# Minibinder mutations against a Nudix hydrolase domain

A tryptophan in a surface loop was the landmark of this site on a Nudix hydrolase domain-containing protein from candidate phyla bacteria. The binder, a 75-residue helical protein, approached it with its first two helices. All structures were computed, and the effects on binding were inferred from those models, not measured.

Target sequence: MKKVTKILMFAYRNNNGRIEFFVQHHHDGYKNVLSGHVGDNIPDETLEQAARRETVEEFGVEPISVTNLNHKEVVDLKAQNKLSTEWAFLIEIPNTDVHYLEGNEEHGWYTLDKLEEALTWPNHQRVLPKIRKILGG

Starting binder: MRRLTRAERRRRRRLREERYPLNRQIIAAMKRGILPPDTAQDAPELFREYSENPDNKELREAALAARREILKAIQ

Backbone model:
């Protein structure tokens, strides 16, 4: 069985007072937050280091803040013989034109109130209460 | 990577066209409590990998087995 560790990236911007989250509109018909593998070719990479690196790789910007939500999800991908452990992060990015470096036309910006309905997967939806507690939304 | 023949492109399109309706059924079944969320998340990724690598026998066998189990559970 293959075991992987990932971070879940709840990345948001403050668009003139409007807090908006980046959501990928995946071509396979679902909507998700971005994720990234921890330690992929970087031995001893920490979760926070992965979250910062992925923000630069995916958005081309340094994050304004990176907050570990201390929220773990385990996904048993039996058909792939894979166990994925996923740690959630709240990431503020600059309110500038950002390019999602792979497939930057297949995304949307969602307020927190819209995010639960937009996200397809329950393990992503389960993070939202912690985000709401932090952001007051 | 490598160039696809006309037949390979047609096969990939057909597999893609079959995949998207099944993905919608999988998501709906998950929301109704019929299909476990981990299974619903697992299968679309596997089906995509198969559709992009249709000559990989191990992926084909895993994808077809997963498809059978899902359709059995949904029916």

Each variant was built on the current lead, the best design up to that point, and compared with it. All mutations were in the binder.

## E49→Q and A62→Y

E49 in helix 2 grazed target Q80, and A62 in helix 3 grazed target A79. The pair was a probable impairment and was dropped. Q49 made no steady contact, Y62 stayed peripheral, and binder D42 lost contacts with target A79 and Q80, possibly the real cost.

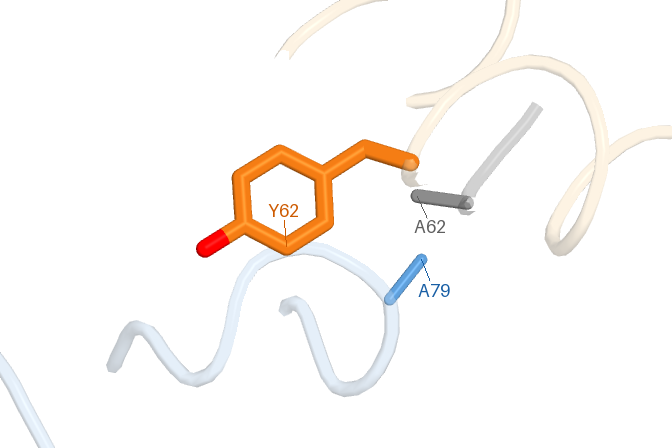
A62→Y near target A79, with the old side chain gray, the new one orange and target residues blue. Here and below, any dashes link polar atoms that lie close in one sampled model; some don't hold up in repeat predictions, and the text doesn't count them.

## Q41→M and E45→I

In helix 2, Q41 packed against target W121, while E45 brushed target Q80. With both mutations applied, binding was presumably maintained, and the lead stood. M41 also reached target V75 and N123, but this wider packing brought no evident benefit, and I45 remained marginal.

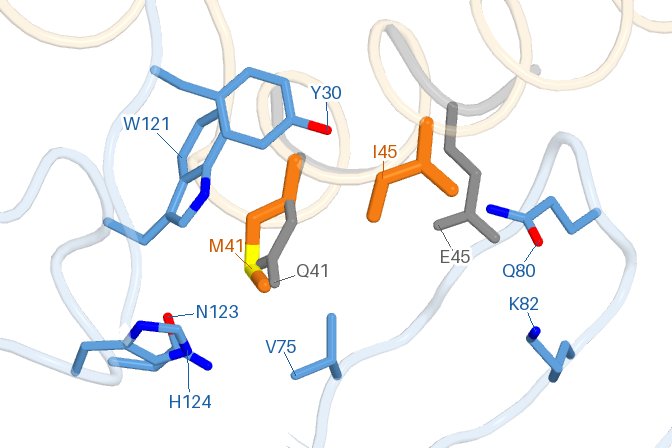
Q41→M and E45→I with target V75, Q80, W121 and N123.

## D38→N and L46→Q

D38 in helix 2 lay against target V75 and hydrogen-bonded to the backbone of target D76, while L46 covered target A79 and Q80. The variant was a large predicted loss for binding and was discarded. No reliable pose emerged, so a cost from making the leucine polar was only a guess.

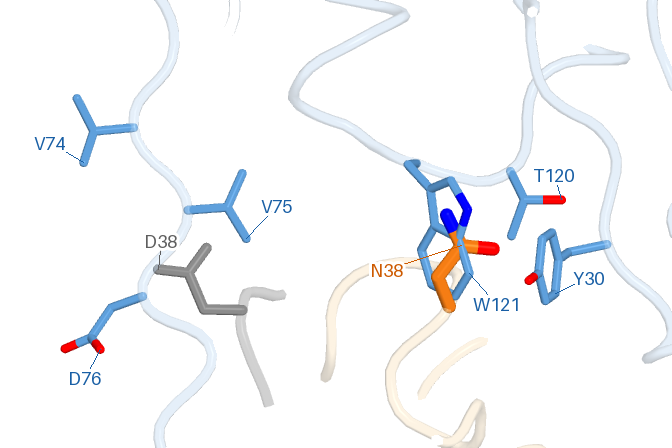
D38→N, overlaid on the earlier pose, beside target V74, V75 and D76.

## R19→L and D42→S

R19 in helix 1 formed a salt bridge with target D28. D42 in helix 2 packed on target L77 and A79 and hydrogen-bonded along target K78–Q80. The models indicated a worse binder, which was not kept. L19 lost its partner and S42 retained only the L77 contact, so either missing polar anchor could have been responsible.

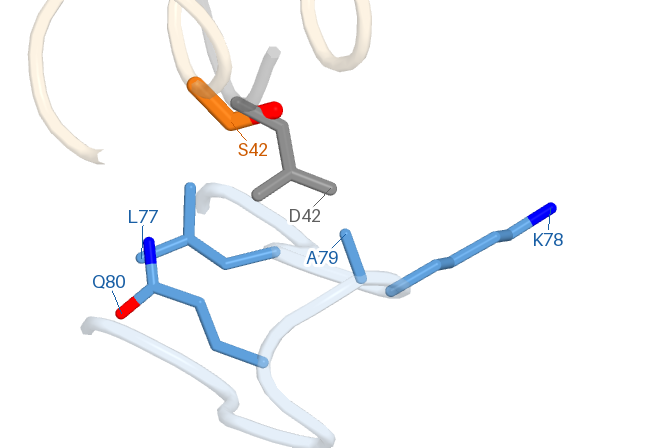
D42→S beside target L77, K78, A79 and Q80.

## P44→I and E49→T

P44 in helix 2 rested on target Y30, and E49 only skimmed target Q80. This was a probable improvement and became the current lead. I44 spanned target Y30 and W121, while T49 packed against and hydrogen-bonded to Q80. Isoleucine plausibly suited the two aromatic rings, although the mutations' contributions could not be separated.

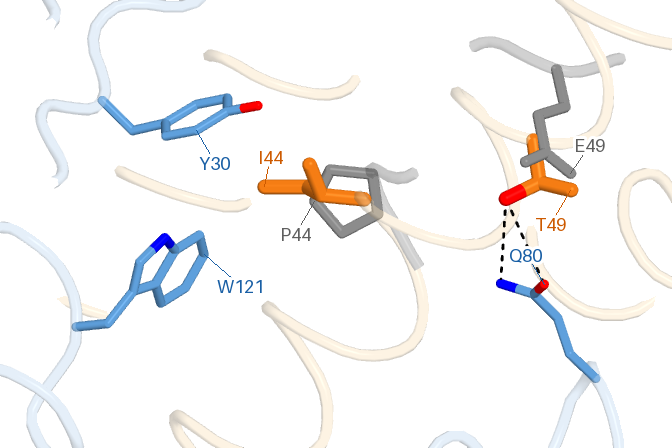
P44→I and E49→T with target Y30, Q80 and W121.

## R24→Q and D38→E

R24 in helix 1 hydrogen-bonded to the backbone of target H27 and packed on target D28. D38 had no steady contact in this lead. With these mutations, binding was presumably enhanced, and both were carried forward. Q24 only grazed target G29, but E38 packed on target V75 and D76 and bonded to the D76 backbone. Its extra methylene may have supplied the reach.

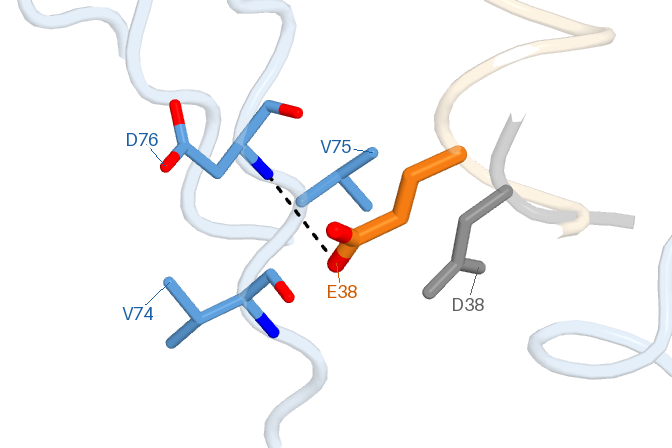
D38→E beside target V74, V75 and D76.

## E38→H and A40→V

E38 held the target strand at V75 and D76, and nearby A40 touched target W121. The pair was a predicted loss for binding and was set aside. V40 kept its contact, but H38 merely brushed target D76 and L77, suggesting that the ring replaced the flexible glutamate poorly.

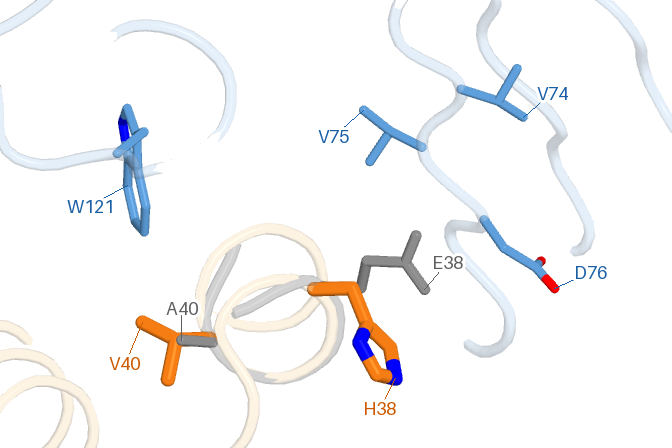
E38→H and A40→V with target V75, D76 and W121.

## R19→N and I44→L

R19 paired with target D28, and I44 lay across target Y30 and W121. The prediction was a worse binder, so the lead stayed. L44 touched both rings, but N19 had no steady contact and binder R48 also lost its salt bridge to D28. Lost charge pairing seemed the likelier cause.

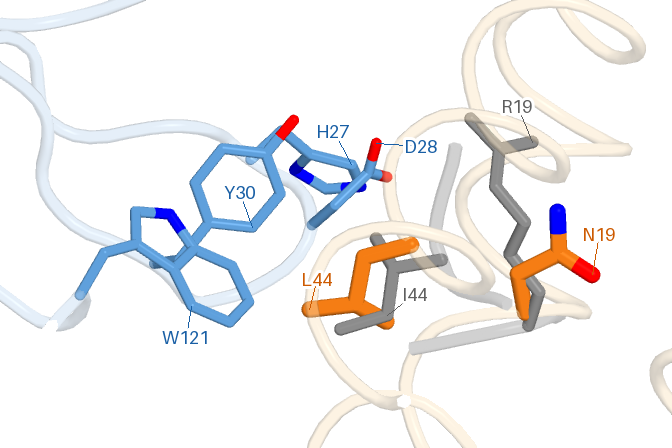
R19→N and I44→L with target D28, Y30 and W121.

## N23→E and I27→V

In helix 1, N23 hydrogen-bonded to the backbone of target D28, and I27 packed on target Y30 and T120. The variant was a probable impairment and was rejected. The shorter V27 no longer reached Y30. E23 bonded to target H27 instead, and binder R19 lost its salt bridge, perhaps because a new acid near D28 disturbed it.

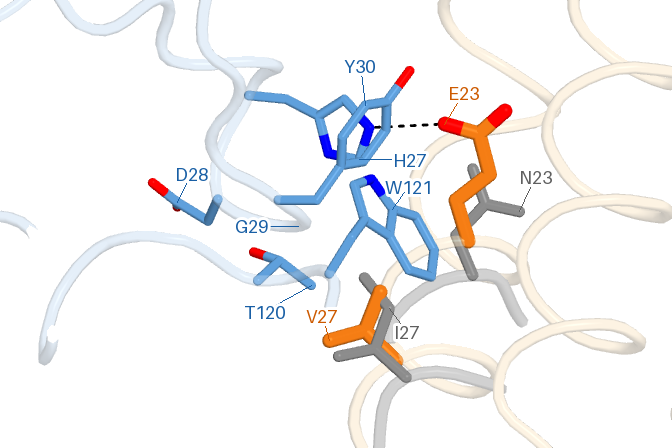
N23→E and I27→V with target H27, D28, Y30 and T120.

## P37→L and E45→S

P37 in helix 2 sat against target P122, while E45 now hydrogen-bonded to target Q80 and paired with target K82. Binding was presumably maintained, and the lead was unchanged. L37 added target W121 and N123, and S45 kept the Q80 bond. Losing the salt bridge and some neighboring packing may have offset the additions.

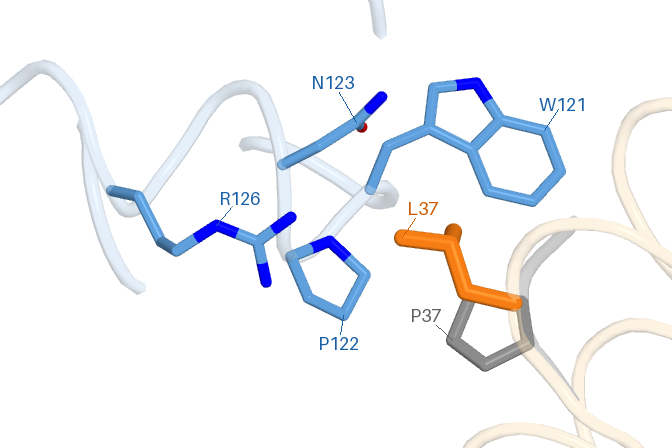
P37→L beside target W121, P122 and N123.

## P37→L and D42→F

P37 touched target P122, and D42 bonded to the target backbone at K78, A79 and Q80. This was a large predicted loss for binding and was abandoned. L37 shifted to target W121 and N123, while F42 packed on A79 and Q80 without hydrogen bonds. Since L37 had been tolerated in the previous variant, the missing aspartate was the stronger suspect.

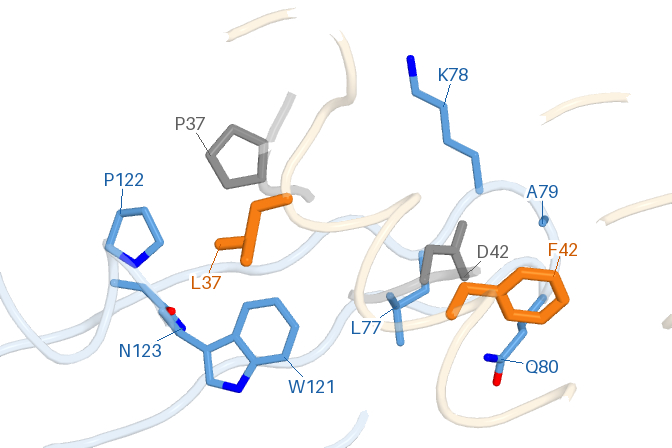
P37→L and D42→F with target L77–Q80 and W121–N123.

## N23→D and P37→R

N23 bonded to the backbone of target D28, and P37 met target P122. The models pointed to a far worse binder, which was dropped. With no dependable pose, contacts could not explain it, though D23 would have put like charges together at D28, and R37 a positive charge near target R126.

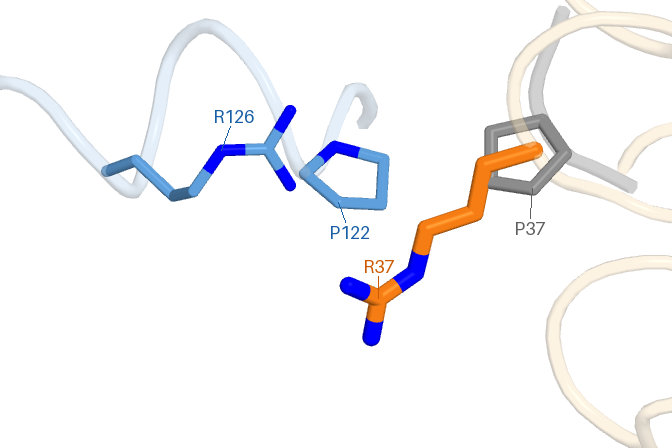
P37→R near target P122 and R126.

## I44→Y and E45→D

I44 contacted target Y30 and W121, and E45 engaged target Q80 and K82. The pair was a probable impairment and was not retained. Y44 kept both rings and bonded to target D28, while D45 kept Q80, gained target L77 and lost K82. Helix 1 contacts rearranged, possibly to accommodate the bulkier tyrosine.

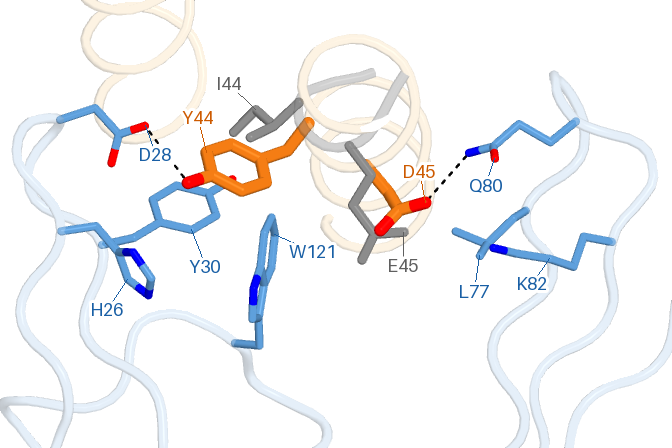
I44→Y and E45→D with target D28, Y30, Q80, K82 and W121.

## I27→A and L46→E

I27 packed on target Y30 and T120, whereas L46 only grazed target A79 and Q80 in this lead. With both replaced, predicted binding was sharply reduced, and the lead stood. The pose was too uncertain to read, but removing hydrophobic side chains from both helices was a plausible cause.

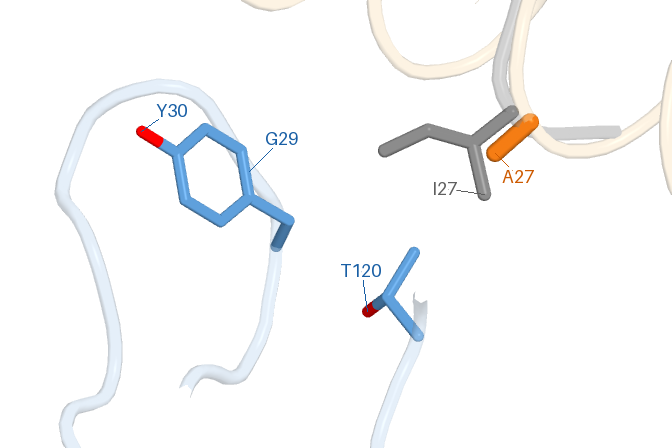
I27→A, overlaid on the earlier pose, with target G29, Y30 and T120.

## R16→A and A66→Q

R16 in helix 1 leaned on target H27, and A66 in helix 3 had no steady contact. The pair was a predicted gain for binding and became the current lead. A16 still touched H27, Q66 reached target A79, binder L46 packed on A79 again, and binder N23 gained a bond to target D28. Less crowding at H27 or more coverage of A79 could have helped.

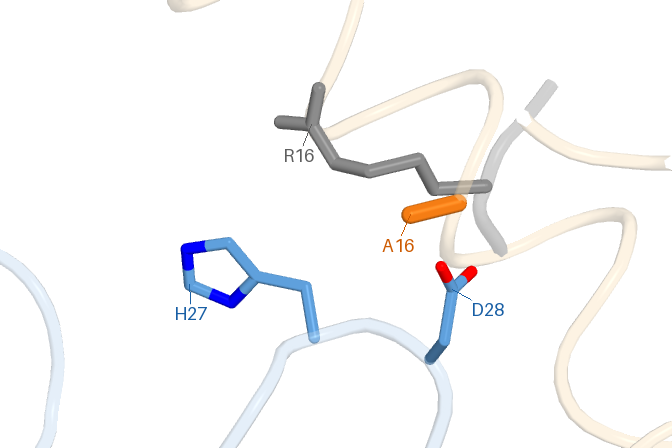
R16→A beside target H27 and D28.

## R19→K and L46→M

R19 paired with target D28, and L46 packed on target A79 and Q80. The result was a worse binder by prediction and was not adopted. Both replacements preserved those contacts, leaving no direct explanation, although binder N23 and D42 each lost a hydrogen bond.

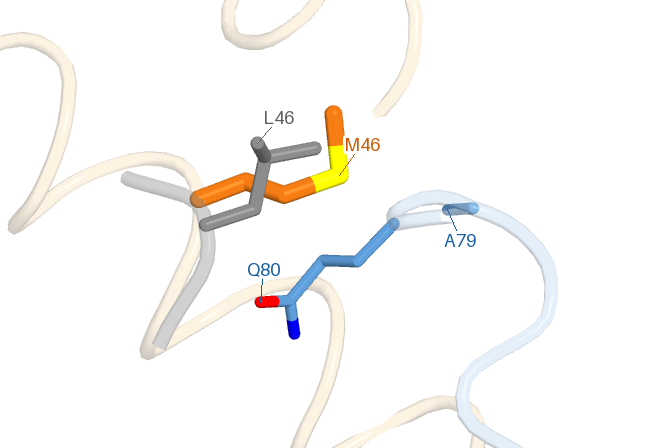
L46→M beside target A79 and Q80.

## N23→L and L46→F

N23 bonded to both the backbone and side chain of target D28, while L46 covered target A79 and Q80. This was a probable severe impairment, and the lead was retained. L23 could only pack against D28, F46 lost A79, and binder I27 lost target Y30 and T120. The binder may have been unseated at both patches.

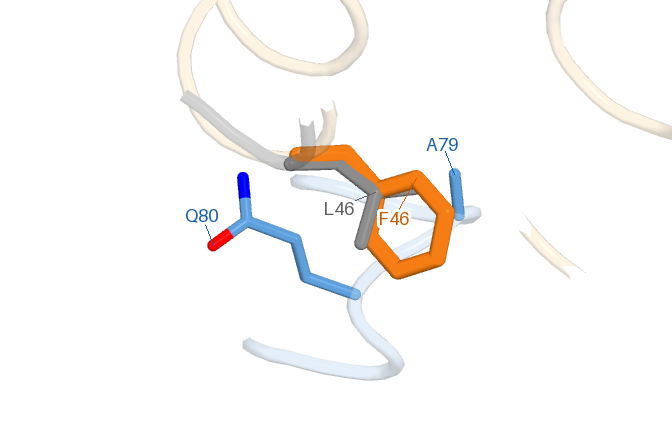
L46→F beside target A79 and Q80.

## Q41→N and D42→M

Q41 packed on target L77 and W121, and D42 held the target's K78–Q80 backbone. With both mutations applied, binding was presumably much reduced, and the variant was discarded. N41 kept only W121, and M42 scarcely touched K78 and A79. As with serine and phenylalanine, the loss of the carboxylate's hydrogen bonds probably mattered.

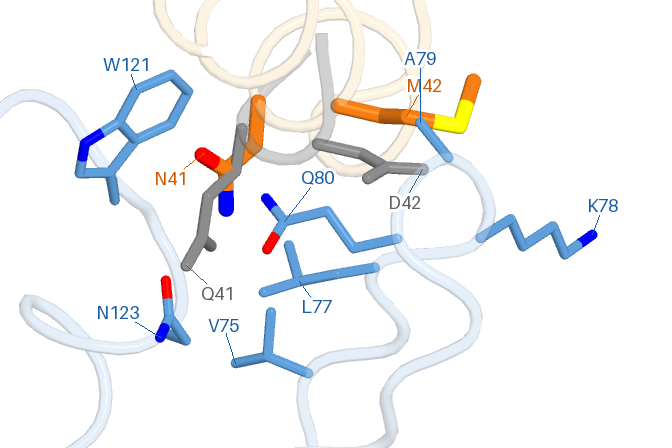
Q41→N and D42→M with target L77–Q80 and W121.

## The final design

The best design carried R16→A, R24→Q, D38→E, P44→I, E49→T and A66→Q. It had a confidently modelled interface and was predicted to bind far better than the start.

Final binder: MRRLTRAERRRRRRLAEERYPLNQQIIAAMKRGILPPETAQDAIELFRTYSENPDNKELREAALAQRREILKAIQ

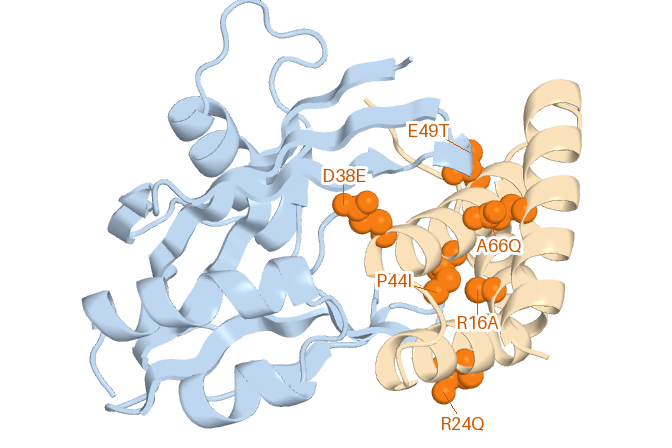
The final complex, with the target pale blue, the binder pale orange and mutated side chains as orange spheres.

## What the target wanted

The predictions favored an aspartate at binder position 42, where it could accept hydrogen bonds from the target's K78–Q80 backbone. Leucine at 46 suited the adjoining A79 and Q80, and glutamate at 38 suited the strand around target V75. Around target D28, they favored arginine at 19 and a neutral hydrogen-bonding asparagine at 23, supported by binder R48. Target Y30, T120, W121 and P122 were best served by nonpolar packing from binder I27, M30 and I44.

Because mutations came in pairs, these preferences remained inferences. The models argued against replacing D42, putting an acid or leucine at 23, shortening I27, or exchanging R19 or L46 even for similar residues. Extra contacts alone, as with M41, L37 and Y44, did not bring better predicted binding.